Editing an antibody Fv against a DUF1653 domain-containing protein

The target was a DUF1653 domain-containing protein from Faecalibaculum rodentium.

Target sequence: MSCIGFDTLHIGGQYRHFKGDVYTVIGAANDVDDMNSPLVVYMDASGILWARRLSDFMSEVDREKYPDADQDTRFKYIGERVEAV

Starting Fv, numbered sequentially along each chain: VH: DVQLQESGPSLVKPSQTLSLTCSVTGDSITLNNWSWIRKFPGNRLEYMGYVKKDGSTNYNPSLKSRISITRDTSKNQYYLDLNSVTTEDTATYYCANLQNGYWGQGTLVTVSA VL: DIVLTQSPATLSVTPGNSVSLSCRASQSIDLMLHWYQQKSHESPRLLIKFALILMSGIPSRFSGSGSGTDFTLSINSVETEDFGMYFCQQSLSLPYTFGGGTKLEIK

Co-folded model of the target and the binder:
């Protein structure tokens, strides 16, 4: 099965969530309360920052809940951010 | 800029205690965890232990009866003591902060009768 | 202890070609796998943390992939400064352990 496991996190890259929204990954952060569980920090179109565990960010779509999702991963890398016009 | 530098003797006789110092600049040792790692001839790396920012320690069980890691926060230094050394303790010794990937340059310690 | 097995032990490559280095863990370590480079007479240099995160200042030709038990460090278009030893290290459980290393050398 060639379901992408975990590939390199593209810092600065754009990712599409399987529900359609596009985010920009800002970076990875340490969790001072759990140093072995890093967080991905990402930004939505409104400029709001979000954080999610690295393993969760890289995980696959729950096909029992979302059998018709157009991508296999919860977040799919779609390229580098294009400079705003 | 964080820098680590090992210091201590390069030659130790069997049955003696190997004592090394790590001097840290650019960060306070009370704000991180600080490790000792050694590399044997033949490129095998071994984690020896660390001292946590609260002062408590964790040691590799293979060394637990012989190893002590301590610190002096006023000098911004931490230390390795390895008791009862044998020739099998000959290695390059590194101090390190593994969380951020900071390592000292390493110091070769030879244990020889 | 968790054993990390690196392969190949030696990898000869002409600069400009791409290579992949393998690290396999004796049990699942999730993403708790880190990659280091060590050149002759230098200290180890952290390249990739948690299998997937390229450290600041490391060239983008380096990348990491994998999870669980099988991990890969990839170097796209090897440059002459990339020759040296590469180690993986796990941080899931104490004692932390290192792989035996892969030597990357000029062909």
């Amino acid at each position: 099965m060639s379901c992408i496991g975990f590939d390199t996190l593209h810092i600065g890259g754009q990712y599409r969530h399987f529900k359609g929204d596009v985010y920009t990954v800002i970076g990875a952060a340490n969790d001072v309360d759990d140093m072995n569980s890093p967080l991905v920090v990402y930004m939505d179109a409104s400029g709001i920052l979000w954080a999610r565990r690295l393993s969760d960010f890289m995980s696959e779509v729950d096909r029992e809940k979302y059998p018709d999702a157009d991508q296999d991963t919860r977040f799919k890398y779609i390229g580098e951010r294009v400079e705003a016009v | 800029d964080v820098q680590l530098q090992e210091s201590g003797p390069s030659l130790v006789k069997p049955s003696q205690t190997l004592s090394l110092t790590c001097s840290v600049t650019g960060d306070s040792i009370t704000l991180n965890n600080w490790s000792w790692i050694r590399k044997f001839p033949g490129n095998r790396l071994e984690y020896m232990g660390y001292v946590k920012k609260d002062g408590s320690t964790n040691y590799n069980p293979s060394l637990k009866s012989r190893i002590s890691i301590t610190r002096d926060t006023s000098k911004n230094q931490y230390y390795l003591d390895l008791n009862s050394v044998t020739t099998e303790d000959t290695a390059t010794y590194y101090c390190a902060n593994l969380q951020n990937g900071y390592w000292g340059q390493g110091t070769l310690v030879t244990v020889s009768a | 202890d968790i054993v990390l097995t690196q392969s190949p032990a030696t990898l000869s490559v002409t600069p400009g070609n791409s290579v992949s280095l393998s690290c396999r863990a004796s049990q699942s370590i999730d993403l708790m796998l880190h990659w280091y480079q060590q050149k002759s007479h230098e200290s180890p240099r952290l390249l990739i943390k948690f299998a997937l995160i390229l450290m600041s200042g490391i060239p983008s030709r380096f990348s990491g992939s994998g999870s669980g038990t099988d991990f890969t460090l990839s170097i796209n278009s090897v440059e002459t400064e990339d020759f040296g030893m590469y180690f993986c290290q796990q941080s899931l459980s104490l004692p932390y352990t290192f792989g035996g290393g892969t030597k990357l050398e000029i062909k």

All structures and effects described here were computed, not measured, and real binding may differ.

The first candidate carried light D30E, and predicted binding stayed about the same. Neither the aspartate nor the glutamate at this CDR-L1 position kept a steady contact with the target, so lengthening the acidic side chain apparently brought nothing useful within reach. The starting Fv remained the working design.

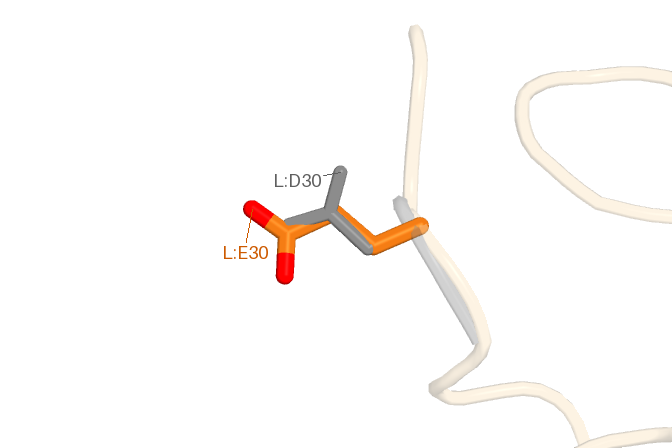
Light D30E is shown with the old side chain gray and the new one orange, while target residues, blue in other close-ups, are too distant to appear. These views use one predicted model apiece and draw its polar contacts as dashes; only those that persist from model to model count as bonds in the text.

Light L52N was predicted to destabilize the complex greatly and was dropped. This CDR-L2 leucine had rested against target F6, D7, T8, L54 and M58, while its backbone formed a hydrogen bond with the backbone of target L9. With asparagine, the Fv could not be placed reliably on the target. Asparagine is near leucine in size but polar, and its amide probably made a poor partner for the hydrophobic side chains in this patch.

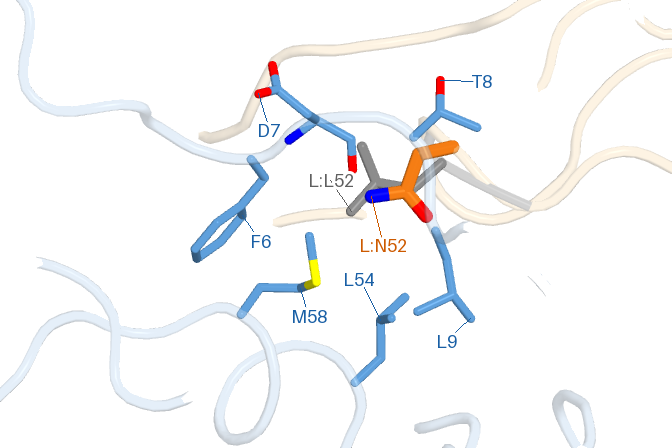
Light L52N, laid onto the earlier design's pose, is shown among target F6, D7, T8, L9, L54 and M58.

With light F50Y, also in CDR-L2, the predicted effect was roughly neutral. Phenylalanine had lain against target N36 and P38. Tyrosine kept the P38 contact, lost the one with N36 and formed a hydrogen bond to target N30. The polar gain may have balanced the lost packing, and the working design kept phenylalanine.

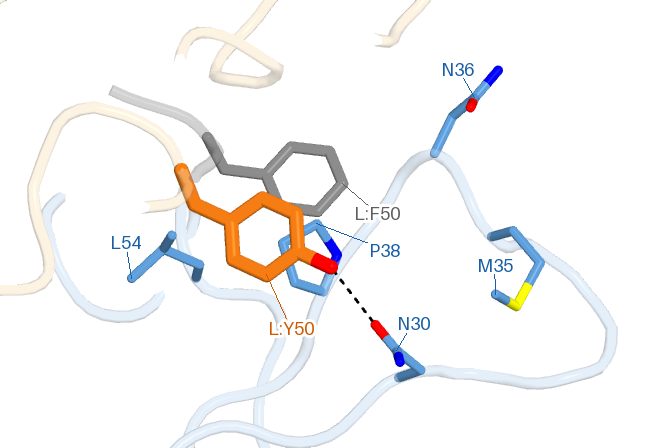
Light F50Y is shown with target N30, M35, N36, P38 and L54.

Light S91E, in CDR-L3, left predicted binding essentially unchanged and was not adopted. Serine only grazed target N36, and glutamate did the same. Its extra length and negative charge found no new partner.

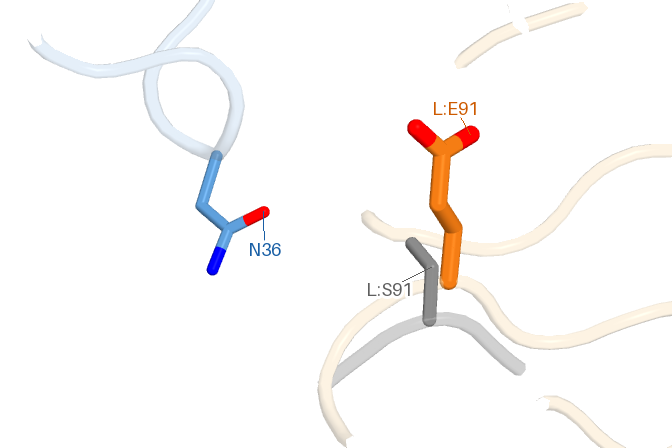
Light S91E appears beside target N36.

For light F50H + light L52K, the predicted effect was strongly negative, and neither edit was kept. The original residues had covered target N36 and P38 and the patch around target F6, L54 and M58, whereas the candidate gave no trustworthy bound arrangement. Burying a charged lysine among hydrophobic groups is usually costly, but the smaller, more polar histidine ring could also have contributed.

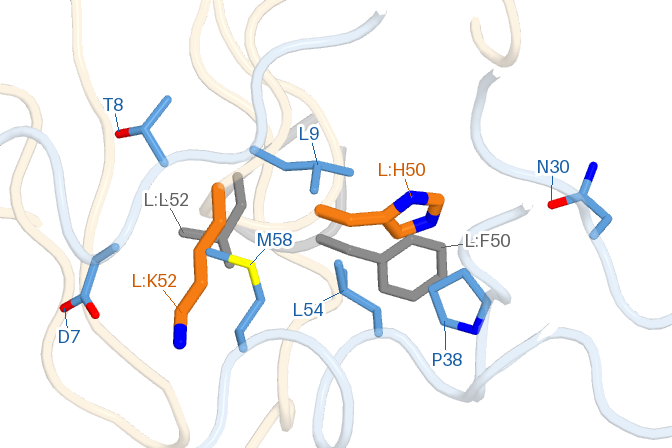
Light F50H + light L52K are shown with target D7, T8, L9, N30, P38, L54 and M58.

Light I53W made predicted binding far weaker and was discarded. This CDR-L2 isoleucine had sat against target A28 and L54, a nonpolar surface suited to a compact aliphatic group. Tryptophan may have been too bulky for the space, although the modelled complex was too uncertain to establish a clash.

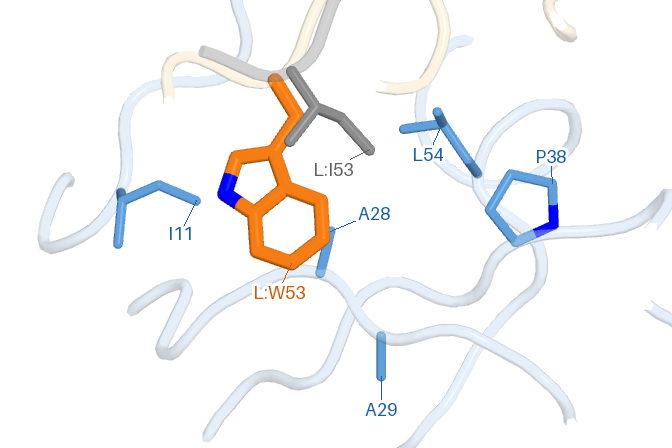
Light I53W is shown near target I11, A28, A29, P38 and L54.

Light I53L was also predicted to destabilize the complex severely, so isoleucine stayed. No dependable placement emerged to show what became of the contacts with target A28 and L54. Leucine matches isoleucine in size and is similarly hydrophobic, but it branches one carbon farther from the backbone. Bulk alone therefore could not explain both this result and that of tryptophan, and a need for isoleucine's particular shape seemed more likely.

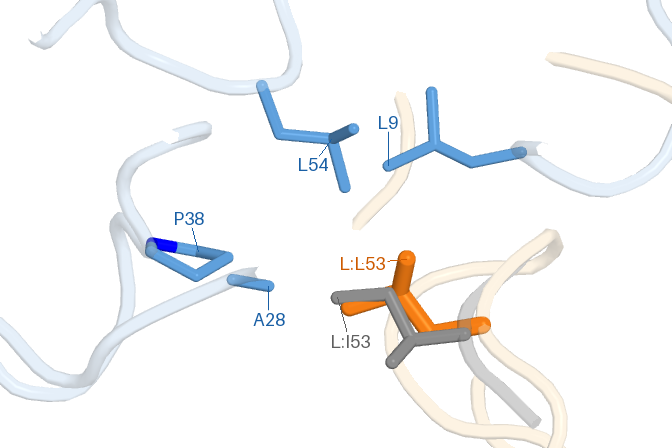
Light I53L appears with target L9, A28, P38 and L54.

The next candidate, light I53P, had a large negative predicted effect and was set aside. Again the fit against target A28 and L54 gave way to an uncertain complex. Proline restricts the backbone and lacks an amide hydrogen, which may have disturbed the loop. Like tryptophan and leucine, it also lacks isoleucine's branched beta carbon, consistent with a site sensitive to shape.

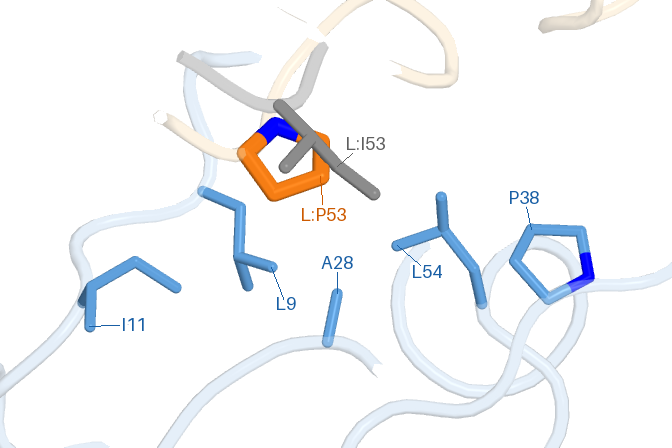
Light I53P is shown among target L9, I11, A28, P38 and L54.

Light L54R was predicted to stabilize the complex, and this candidate became the working design. The binder's leucine at this CDR-L2 position had made no lasting contact, whereas arginine lay against target T8. Its long, flexible side chain probably extended the interface at its edge, where a charged tip can stay in water. The new contact was one of packing, with no salt bridge seen.

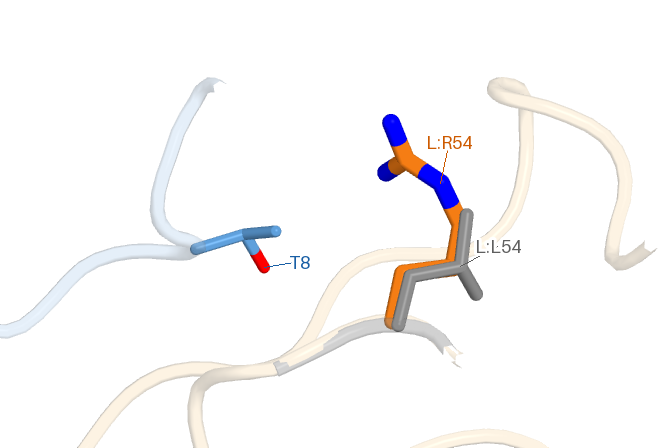
Light L54R appears next to target T8.

Heavy N58D + light S91N gave stronger predicted binding, and both edits joined light R54 in the working design. Heavy position 58, in CDR-H2, had no steady target contact before or after, and light N91 brushed target N36 as lightly as serine had. The contacts did not explain the gain, and neither edit could be credited alone.

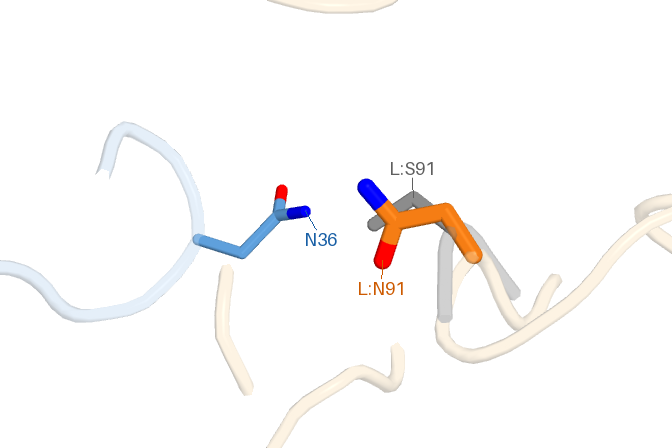
Light S91N is shown beside target N36.

Predicted binding was much weaker with light F50Y + light L52F, and the pair was rejected. Light F50 had touched target N36 and P38, and light L52 had fitted against target F6, D7, L54 and M58, but the edited Fv had no reliable position. Because tyrosine alone had been tolerated in the starting design, suspicion fell mainly on the phenylalanine at 52. Its broad, rigid ring may not have fitted where leucine did.

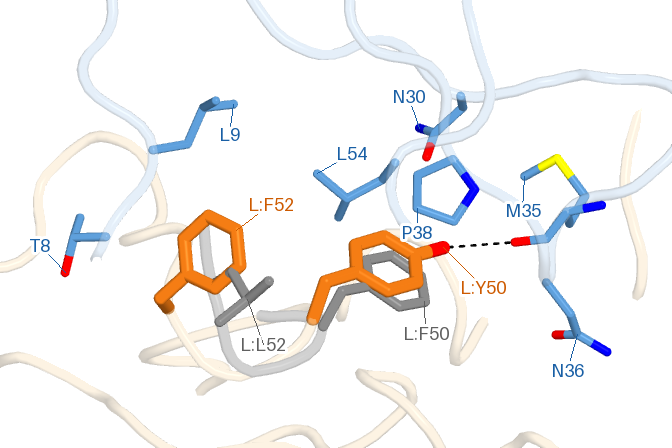
Light F50Y + light L52F are shown with target T8, L9, N30, M35, N36, P38 and L54.

Light M32I + light L52A was predicted to destabilize the complex substantially and was not carried forward. In CDR-L1, isoleucine touched target N36 as methionine had. Alanine kept the backbone hydrogen bond with target L9 and touched target T8, but lost leucine's packing against target F6, D7, L54 and M58. A new hydrogen bond from the backbone of light N91 to target N36 did not make up the difference. An underfilled hydrophobic patch was the likeliest cause, though the edits were not tested separately.

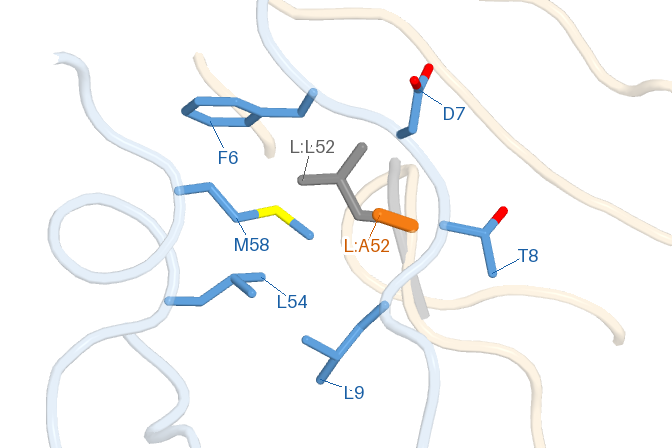
Light L52A appears among target F6, D7, T8, L9, L54 and M58.

The predicted effect of heavy Q99R + light L52I was sharply negative, leaving the working design as it was. In CDR-H3, arginine preserved glutamine's contact with target M35. Isoleucine retained leucine's contacts, including the backbone bond, and added target T8. The losses lay nearby: light F50 parted from target N36, light I53 from target P38, and light R54 from target T8. Different branching at 52 may have shifted CDR-L2, although a contribution from heavy R99 could not be excluded. Looking only at the edited residues would have missed these changes.

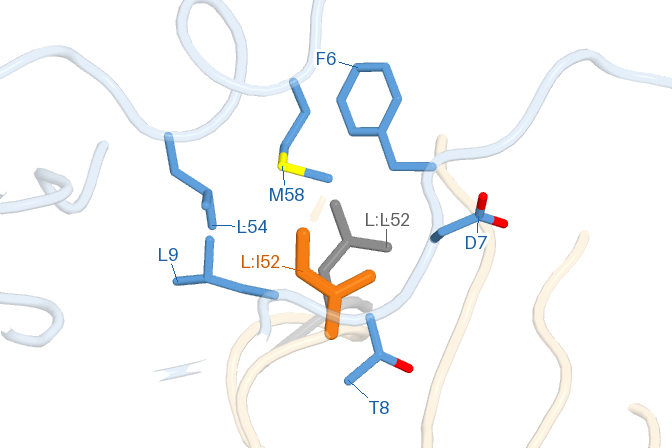
Light L52I is shown with target F6, D7, T8, L9, L54 and M58.

Light M32K had a positive predicted effect and entered the working design. Methionine had simply rested against target N36. Lysine kept that contact and added a hydrogen bond to the backbone of the same residue. Its hydrocarbon stem can pack much as methionine does, while its terminal amino group can donate a hydrogen bond to a backbone carbonyl, a combination that plausibly explained the gain on this polar loop.

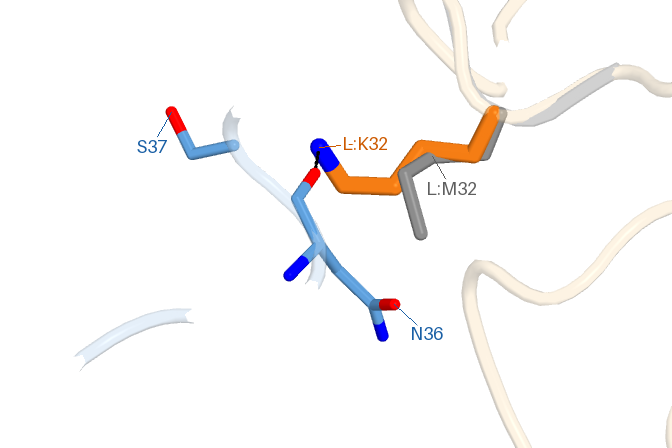
Light M32K appears alongside target N36 and S37.

Light D30E was tried again on the updated working design, with little change in predicted binding. As before, neither acidic side chain engaged the target steadily. The edits adopted since had apparently created no opportunity here, and aspartate was retained.

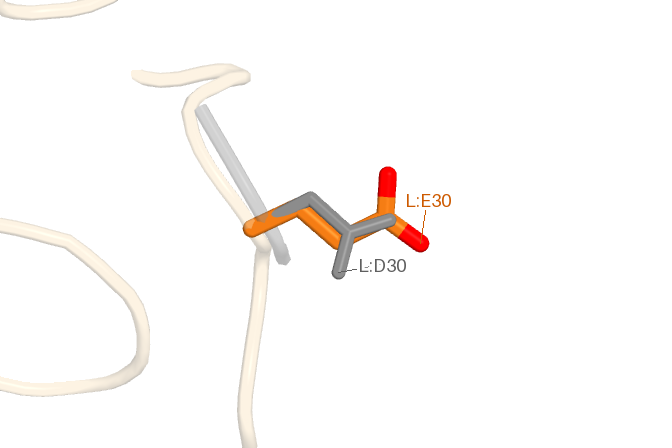
Light D30E is shown with no target residue near enough to draw.

With light L52G, predicted binding became far weaker, and the edit was dropped. The backbone hydrogen bond to target L9 survived, but the packing against target F6, D7 and M58 disappeared. Packing was also lost between light K32 and target N36, light I53 and target P38, and light S67 and target F6, though light F50 gained a contact with target L54. This single edit suggested that the backbone bond was insufficient, and that leucine both filled the patch and helped seat its neighbors. Glycine's flexibility may have added to the cost.

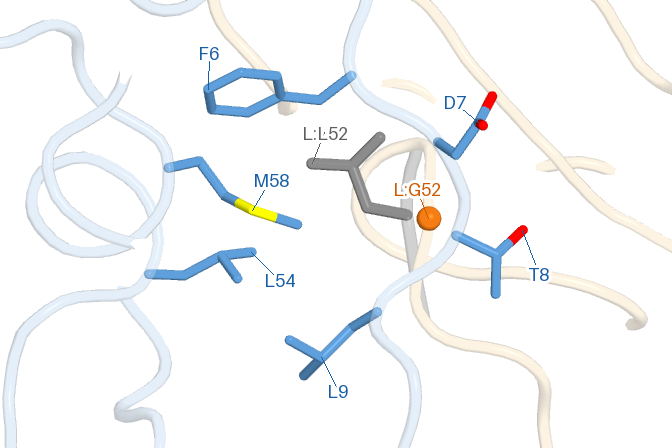
Light L52G appears with target F6, D7, T8, L9, L54 and M58.

Heavy I29L, in CDR-H1, was predicted neither to stabilize nor to destabilize the complex appreciably, and was not kept. Neither residue made a persistent target contact. The same exchange had been very costly at light position 53, probably because the side chain there had to fit the target surface.

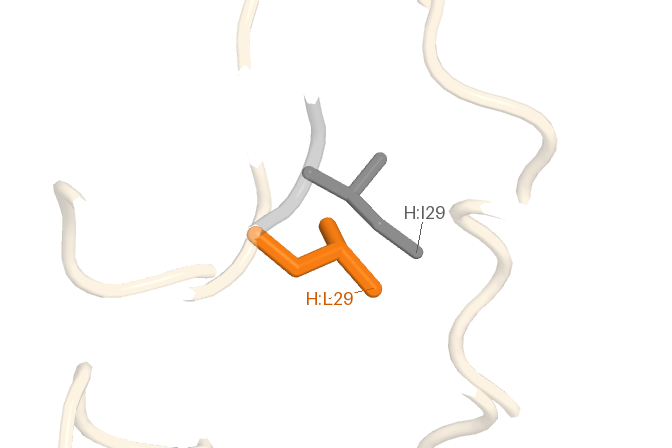
Heavy I29L is shown without target residues, none being close enough.

Light Y96F, in CDR-L3, had a negligible predicted effect, and tyrosine stayed. Neither ring held a steady contact with the target, so removing the hydroxyl group apparently cost the interface nothing.

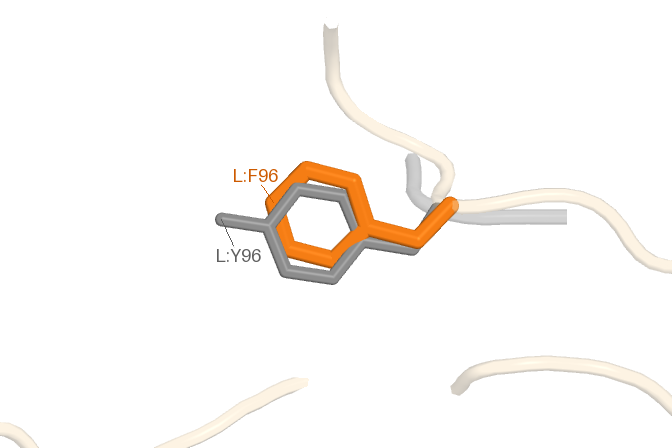
Light Y96F is shown with no target residue in drawing range.

The best design overall combined heavy N58D + light M32K + light L54R + light S91N. Its predicted binding was far stronger than that of the starting Fv, and its interface was modelled with confidence.

Final design: VH: DVQLQESGPSLVKPSQTLSLTCSVTGDSITLNNWSWIRKFPGNRLEYMGYVKKDGSTDYNPSLKSRISITRDTSKNQYYLDLNSVTTEDTATYYCANLQNGYWGQGTLVTVSA VL: DIVLTQSPATLSVTPGNSVSLSCRASQSIDLKLHWYQQKSHESPRLLIKFALIRMSGIPSRFSGSGSGTDFTLSINSVETEDFGMYFCQQNLSLPYTFGGGTKLEIK

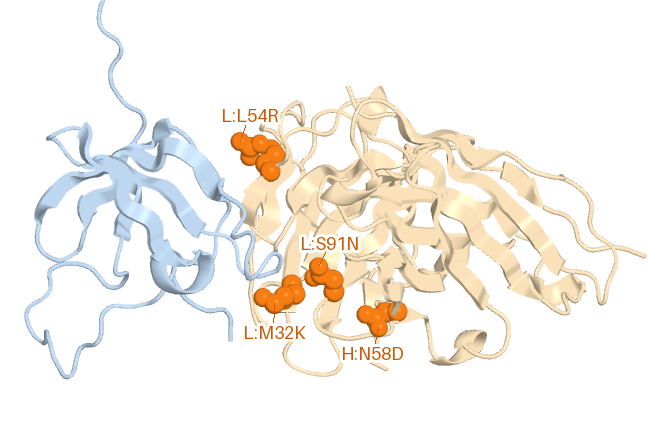
The whole final complex is shown with the target pale blue, the binder pale orange and the side chains that differ from the start as orange spheres.

The predictions favored an interface carried mostly by the light chain and centered on CDR-L2. They called for leucine at light 52, against target F6, D7 and M58, and isoleucine at light 53, against target A28, P38 and L54. An aromatic ring at light 50 covered target P38, with phenylalanine and tyrosine about equal when compared directly. Backbone hydrogen bonds joined light L52 to target L9, and the light framework residues G64 and G66 to target T8 and F6, respectively. Light L31 lay against target F6, L54 and S55, and light S67 against target F6, though neither these residues nor the glycines were varied.

Around that center, the predictions favored long, basic side chains at light 32 and 54: lysine to reach the backbone of target N36, and arginine to lie against target T8. Amides also had a place in the final model, where light N91 formed a hydrogen bond to target N36, and heavy Q99 bonded to target N30 while touching target M35, although their separate worth was not established. Conservative edits away from the interface offered little on their own. Above all, the predictions argued against replacing light L52 or I53: every candidate that did so had far weaker predicted binding, whether the new residue was polar, smaller, larger or merely branched differently.